The starting design was a 91-residue minibinder that laid its β-strands against the helices and adjoining loops of an anti-sigma factor antagonist from Amycolatopsis. All structures and binding outcomes described here were computed, not measured.

Target sequence: MSLIPASMPQDLTLTDEVLGDVAVIHVAGDVDQVSCEPISARVSASLEQGVSTVLDLTAVRFLGSAGLSLLVAARTTARLFGAGFVIVADKPVVLRPVELTGLAPILPITSTLTAALSRITEPT

Starting binder sequence: MRIEVDLTEGLQTIQVSEDTVLYMTDFYDSDGEPGGLYLVIDPDTKELKVYVLDRNGDPLSVTVSEEDRDLLSDAENFENGSVKSVIVELQ

Here is the predicted structure of the unmutated complex.
């Protein structure tokens, strides 16, 4: 029940863009318990409006446990609101925790933004 | 380096599949670099397996005391609240 110490949130950068009807959210830096809050808020806001969303993690330098939980929650939110959701990741920093935790079968991951955009616009 | 895993708080628990429960926590090493510690339930043996990854997702070697390994041998030890923490040592 102690307070969680402040992390170093200045290591996190979020940038947004819209490509066609798809929101693309680029994340750079460390994703931990503190820094995941703005990521979660931004992704949830997009998905809850029914906007198909790509979460680009290719510039992430650390993905902590809160980040993994964020990815699962985003998938659930996307399904609930009928929005597409695809993750872009190509490095062990993201791929290894996802595989280790058994999340790979349920998380929609592509290795490039181009592949994510193709996947998110295709009928399931 | 010694990591105390608090099994009552601070863990992210996700039900990944019908037979798997995941416990996760983060740590910071002596240089201030982050890493991840993961307890994964083996669906066949019900043993908790310990995995530790550095910031890049690369595995680190770990040891757990014989006493804590015994506690980790059955997930029921954690479901009933009888185990509060275990110590993981990074090699």
């Amino acid at each position: 029940m102690s307070l969680i110490p402040a992390s170093m949130p200045q290591d996190l950068t979020l940038t947004d863009e819209v490509l066609g009807d798809v929101a693309v959210i680029h994340v750079a830096g460390d994703v931990d318990q503190v820094s995941c809050e703005p990521i979660s808020a931004r992704v949830s806001a997009s998905l809850e409006q029914g906007v198909s969303t790509v979460l680009d993690l290719t510039a992430v330098r650390f993905l902590g446990s809160a980040g993994l939980s964020l990815l699962v929650a985003a998938r659930t939110t996307a399904r609930l609101f009928g929005a597409g959701f695809v993750i872009v990741a190509d490095k062990p920093v993201v791929l290894r925790p996802v595989e280790l935790t058994g999340l790979a079968p349920i998380l929609p991951i592509t290795s490039t933004l181009t592949a994510a955009l193709s996947r998110i616009t295709e009928p399931t | 380096m010694r990591i105390e895993v608090d099994l009552t708080e601070g863990l992210q628990t996700i039900q990944v599949s019908e037979d798997t429960v995941l416990y996760m926590t983060d740590f910071y090493d002596s240089d201030g670099e982050p890493g991840g510690l993961y307890l994964v339930i083996d669906p066949d043996t019900k043993e908790l397996k310990v995995y530790v990854l550095d910031r890049n997702g690369d595995p680190l070697s770990v040891t757990v005391s014989e006493e804590d390994r015994d506690l980790l041998s059955d997930a029921e030890n954690f479901e009933n609240g009888s185990v509060k923490s275990v110590i993981v040592e990074l090699q």

The binder's Q12 and D26 hydrogen-bonded to the target's S69 and S65, respectively. Binder residues I14, V16, L22, M24, Y38, Y51 and L53 covered a largely nonpolar surface that included target L68, V72, P97, L100, T101 and L103, while the binder's P34 met target F62. From a binder loop, R55 and D58 formed salt bridges with target D30 and R96. Each design was built from and compared with the reference, the best design up to that point.

## Design 1: positions 9, 22 and 51

Due to E to L at position 9, L to M at 22 and Y to V at 51, the predicted interaction was undermined. Position 9 stayed off the target, M22 still touched target T101, and V51 still touched target L100. Valine offers less surface than tyrosine, but the unchanged partners left the decline unexplained.

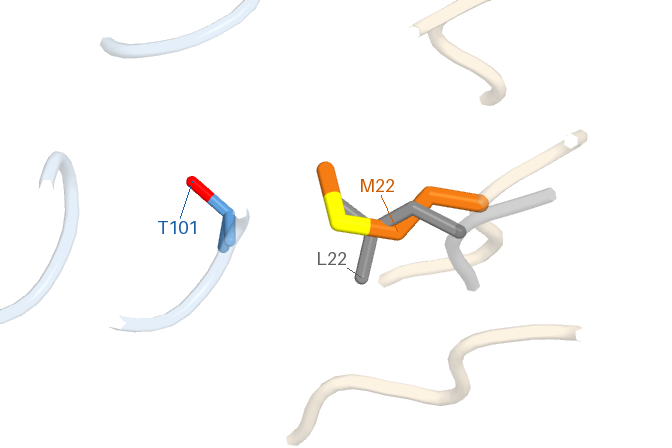
L to M at position 22 beside target T101, with the old side chain gray, the new one orange and target residues blue. Throughout, dashed lines are the polar contacts of just the one model drawn; the text follows the consensus of the predictions, so the two can differ.

## Design 2: positions 12, 53 and 55

With Q to V at position 12, L to P at 53 and R to Y at 55 in place, predicted binding was much weaker than for the reference. No reliable placement of the binder emerged. Valine could not supply Q12's hydrogen bond to target S69, nor tyrosine R55's salt bridge to target D30, and proline may have distorted the strand facing target R96, P97 and L100.

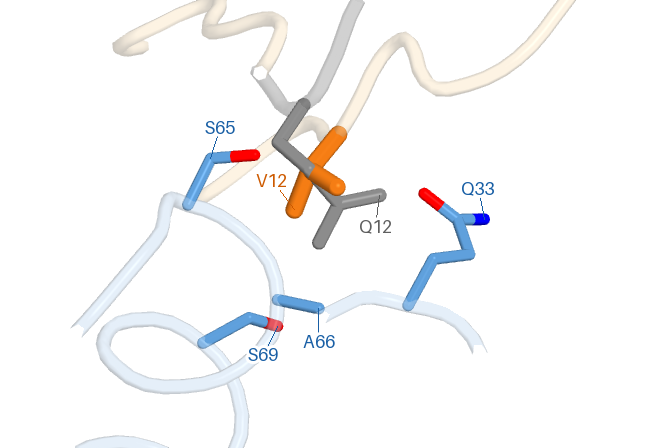
Q to V at position 12, with target Q33, S65, A66 and S69.

## Design 3: position 38

On this prediction, Y to V at position 38 would make binding weaker. The tyrosine had reached from its strand to target L100 and T101, whereas valine reached only T101. The binder's Y51 also lost target L100, and its L53 and G57 lost target R96, suggesting that the ring supported the surrounding interface.

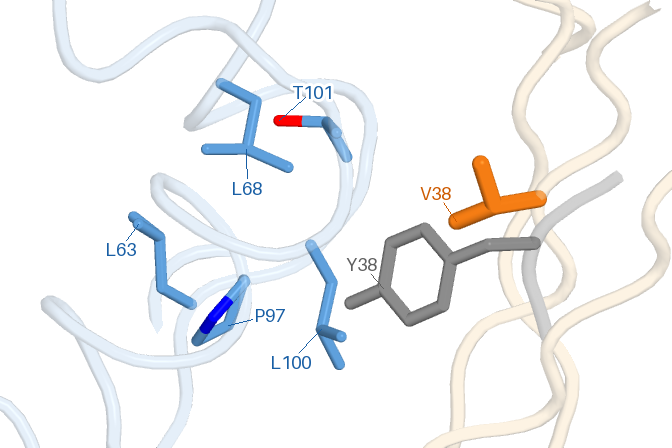
Y to V at position 38, with target L63, L68, P97, L100 and T101.

## Design 4: positions 36 and 61

G to V at position 36 and S to T at 61 likely favored complex formation. The glycine had only grazed target F62, while valine settled against F62 and G64. Binder position 61 stayed away from the target. Valine suits a strand and plausibly filled an empty space, although its effect was not isolated. This design became the reference.

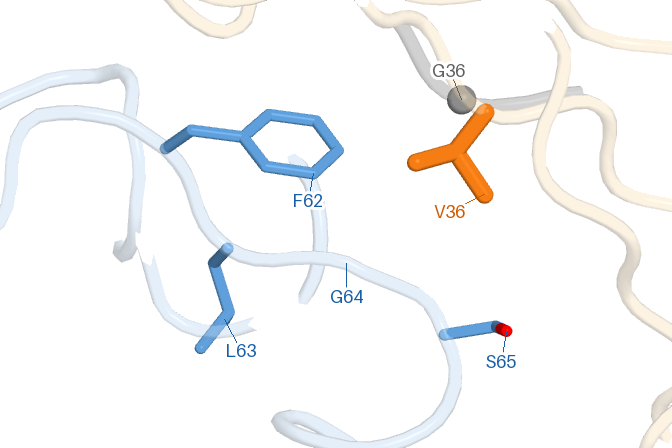
G to V at position 36, with target F62, L63, G64 and S65.

## Design 5: positions 14, 24 and 57

For the variant with I to H at position 14, M to Q at 24 and G to M at 57, the predicted affinity declined. H14 lost the isoleucine's contacts with target S69 and V72, and Q24 gave up target L68 while hydrogen-bonding to S65 and S69. M57 spread across target F62, P92, V93, R96 and P97, but the binder shifted and its Q12 lost the bond to S69. The new contacts apparently did not compensate for those displaced.

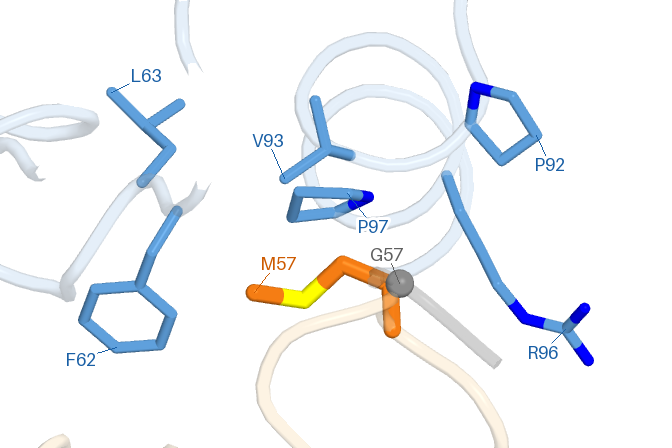
G to M at position 57, with target F62, L63, P92, V93, R96 and P97.

## Design 6: position 75

After A to V at position 75, the modelled interaction was essentially undisturbed. This residue lay in a binder helix, where neither side chain made lasting contact with the target. The substitution was not kept.

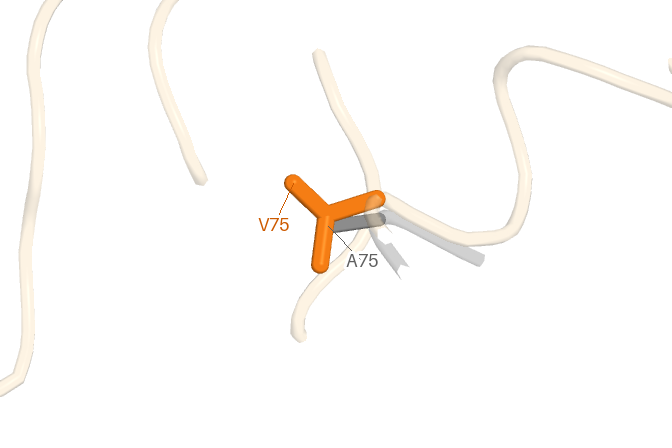
A to V at position 75, with no target residue close enough to be drawn.

## Design 7: positions 30, 34 and 82

With S to N at position 30, P to I at 34 and S to L at 82 in place, predicted binding was stronger than for the reference. Only position 34 touched the target, with isoleucine meeting F62 as proline had. Isoleucine may have suited both the strand and the aromatic ring better, but the contacts did not establish this: the binder's V36 actually lost target G64, and its R55 lost a backbone bond to target R61. All three substitutions passed into the new reference.

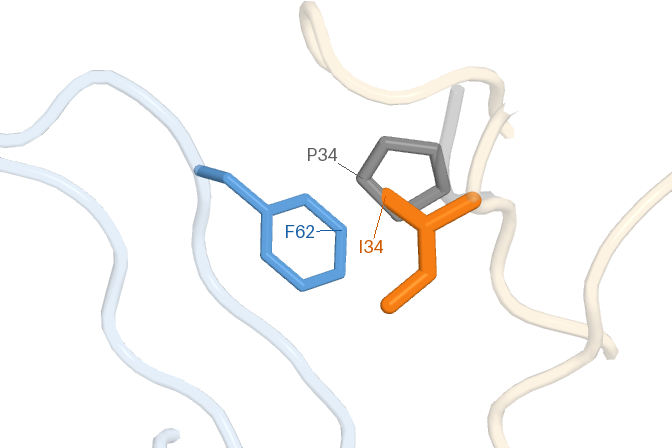
P to I at position 34, with target F62.

## Design 8: positions 12, 26 and 38

On this prediction, Q to M at position 12, D to L at 26 and Y to W at 38 would make binding far weaker. The complex had no trustworthy modelled arrangement. Methionine and leucine could not reproduce the side-chain hydrogen bonds to target S69 and S65, and tryptophan may have crowded target L100 and T101. Their separate effects were unresolved.

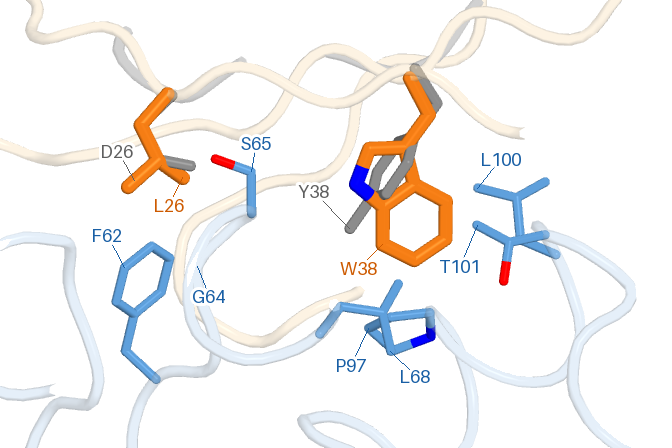
Y to W at position 38 and D to L at 26, laid onto the earlier design's pose, with target F62, G64, S65, L68, P97, L100 and T101.

## Design 9: position 75

A to V at position 75, now made in the updated reference, likely favored complex formation. The valine again stayed clear of the target, although the binder's M24 gained contact with target S69. Because the same substitution had been neutral in design 6, the gain may have been indirect or may have reflected variation between predictions. This design became the reference.

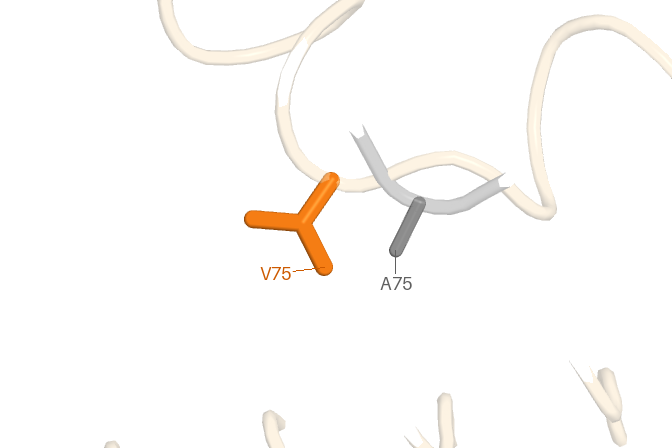
A to V at position 75, with the old binder laid onto the new pose and no target residue near enough to be drawn.

## Design 10: position 12

For the variant with Q to S at position 12, the predicted affinity fell sharply. Glutamine had rested against target S65 and A66 and hydrogen-bonded to S69. Serine only brushed these residues, and the binder's M24 also lost S69. Together with the valine and methionine variants, this suggested that the position needed both reach and a hydrogen-bonding tip.

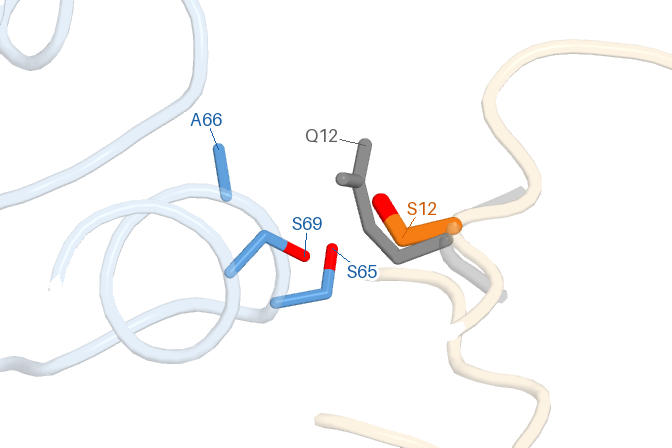
Q to S at position 12, with target S65, A66 and S69.

## Design 11: position 28

Y to F at position 28 left the predicted interaction undisturbed. The tyrosine had no persistent target contact, and phenylalanine merely skimmed target S7, so the hydroxyl appeared dispensable. The reference was retained.

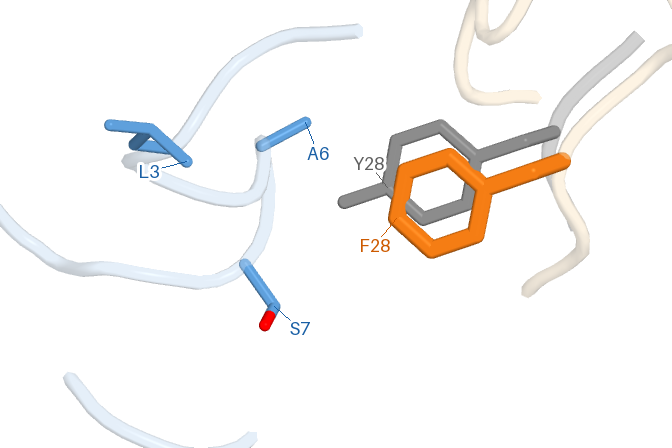
Y to F at position 28, with target L3, A6 and S7.

## Design 12: positions 25, 40 and 56

With T to K at position 25, V to I at 40 and N to D at 56 in place, predicted binding was weaker than for the reference. Position 25 remained marginal to target S65, while I40 firmed up a faint contact with target L100 and D56 made a backbone hydrogen bond to target V93. However, binder M24, V36 and Y38 lost target S69, S65 and P97, respectively, so the local gains may have unsettled the wider fit.

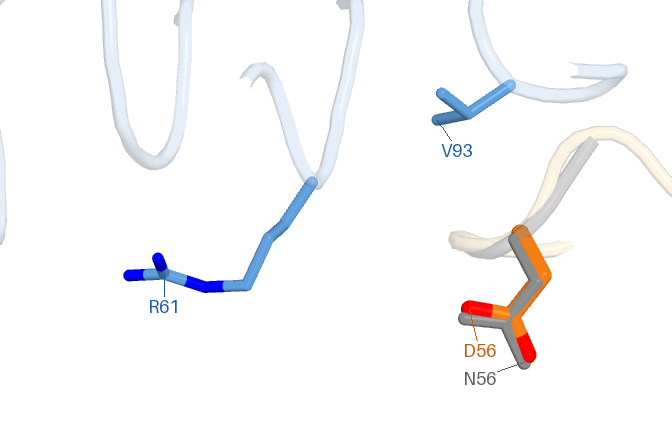
N to D at position 56, with target R61 and V93.

## Design 13: positions 9 and 34

On this prediction, E to D at position 9 and I to N at 34 would make binding much weaker. Position 9 remained out of contact. N34 still met target F62, but a polar amide is a poorer partner for a phenyl ring, making it the likelier cause. The binder's M24 and P59 also lost target S69 and R96.

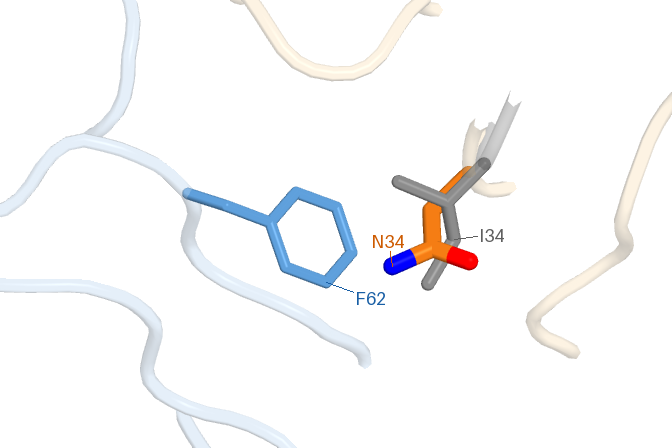
I to N at position 34, with target F62.

## Design 14: position 24

M to L at position 24 likely disfavored complex formation. Leucine kept target S65 and L68 but missed S69, and the binder's Y38 and P59 lost target P97 and R96. Methionine's long, flexible chain seemed to fit this mixed surface better than branched leucine, while retaining the nonpolar contact that glutamine had lacked.

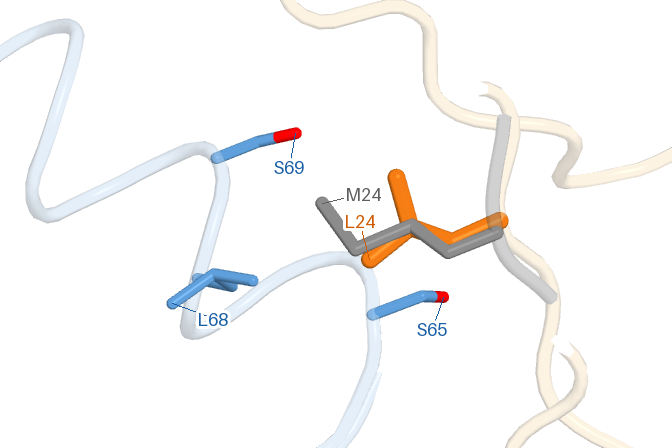
M to L at position 24, with target S65, L68 and S69.

## Design 15: positions 38 and 55

For the variant with Y to N at position 38 and R to K at 55, the predicted affinity dropped steeply. Where tyrosine had covered target P97, L100 and T101, asparagine scarcely reached T101. Lysine kept the positive charge but lost the salt bridge to target D30 and most of the contact with F62, perhaps for want of arginine's broad, flat guanidinium group. Either substitution could have dominated.

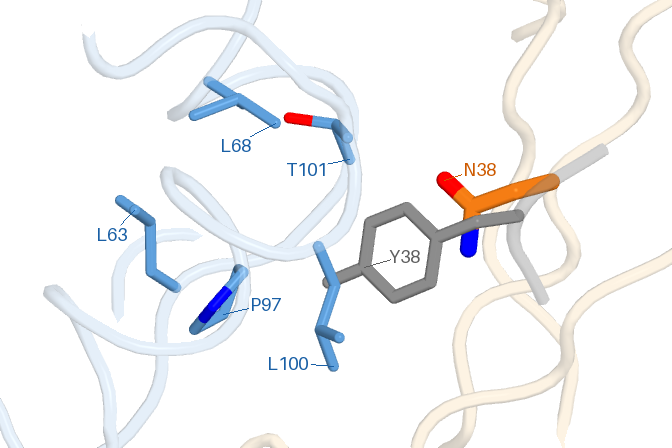
Y to N at position 38, with target L63, L68, P97, L100 and T101.

## Design 16: position 26

Due to D to N at position 26, the predicted interaction was severely undermined. Asparagine preserved the hydrogen bonds to the backbone and side chain of target S65 but lost contact with G64, and the binder's M24 lost target S69. Since S65 lay at the start of a helix, where exposed backbone NH groups welcome a carboxylate, the missing negative charge was a plausible cause.

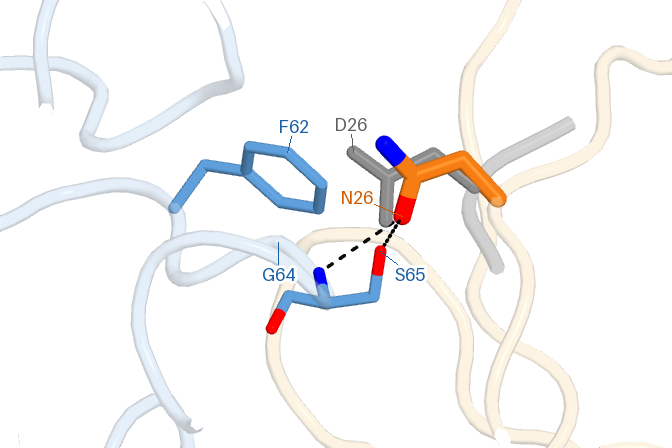
D to N at position 26, with target F62, G64 and S65.

## Design 17: positions 9, 75 and 80

With E to T at position 9, V to T at 75 and N to K at 80 in place, predicted binding was about the same as for the reference. None of these loop and helix positions engaged the target before or after, and valine itself seemed inessential at 75. The substitutions were not kept.

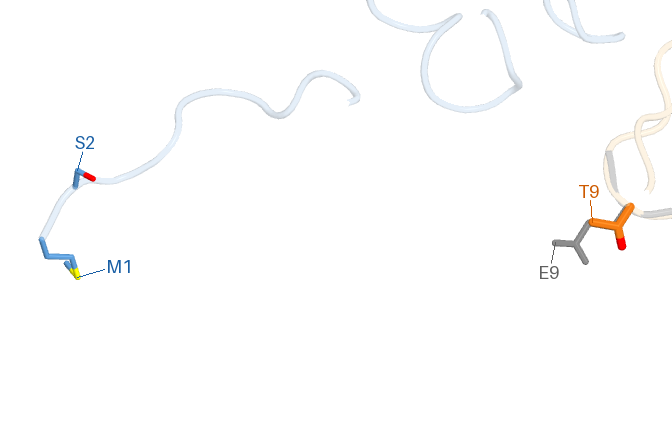
E to T at position 9, with target M1 and S2.

## Design 18: positions 28, 34 and 58

On this prediction, Y to G at position 28, I to V at 34 and D to E at 58 would make binding far weaker. E58 preserved the salt bridge to target R96, but the shorter V34 lost target F62. The binder's E33 now touched that ring and came near the like-charged target D32. Glycine at 28, though off the interface, may also have loosened its strand.

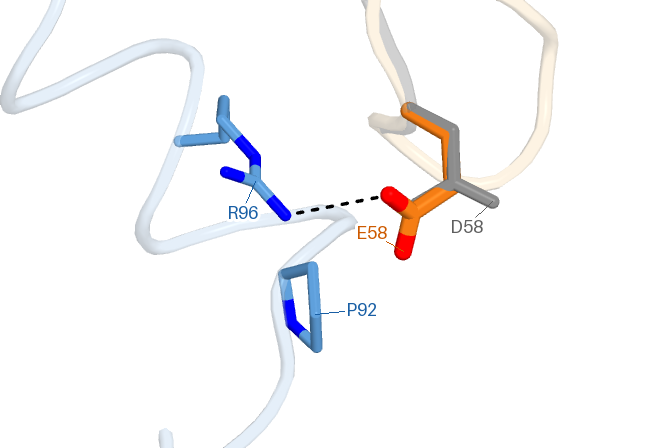
D to E at position 58, with target P92 and R96.

## The final design

The best design overall was design 9, whose interface was confidently modelled and whose predicted binding far exceeded that of the start. It carried S to N at position 30, P to I at 34, G to V at 36, S to T at 61, A to V at 75 and S to L at 82.

Final binder sequence: MRIEVDLTEGLQTIQVSEDTVLYMTDFYDNDGEIGVLYLVIDPDTKELKVYVLDRNGDPLTVTVSEEDRDLLSDVENFENGLVKSVIVELQ

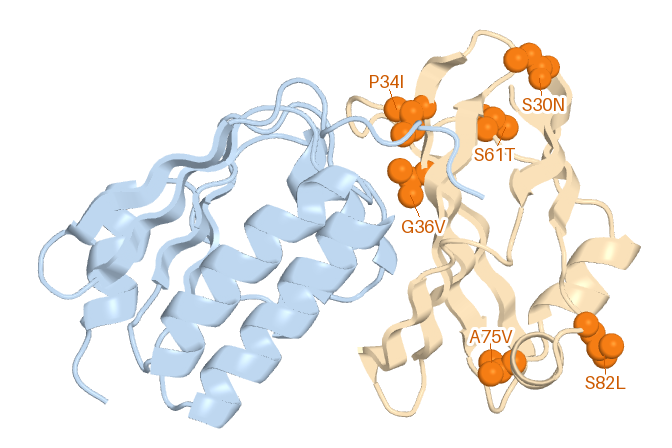
The whole final complex, with the target pale blue, the binder pale orange and the side chains that differ from the start as orange spheres.

The predictions favored a binder with precise polar anchors beside a well-filled nonpolar surface. Single substitutions gave the clearest support for binder D26 at target S65, Q12 reaching target S69, M24 across target L68 and its neighbors, and Y38 over target P97, L100 and T101. Grouped substitutions pointed less firmly to nonpolar I34 and V36 against target F62, I14 against target V72, and R55 paired with target D30. An acidic residue at binder position 58 complemented target R96.

The changes to avoid, by these predictions, were neutralizing position 26, shortening 12 or 38, branching 24, and making 34 polar or too short to reach target F62. Added contacts were not favored when established ones were lost alongside them.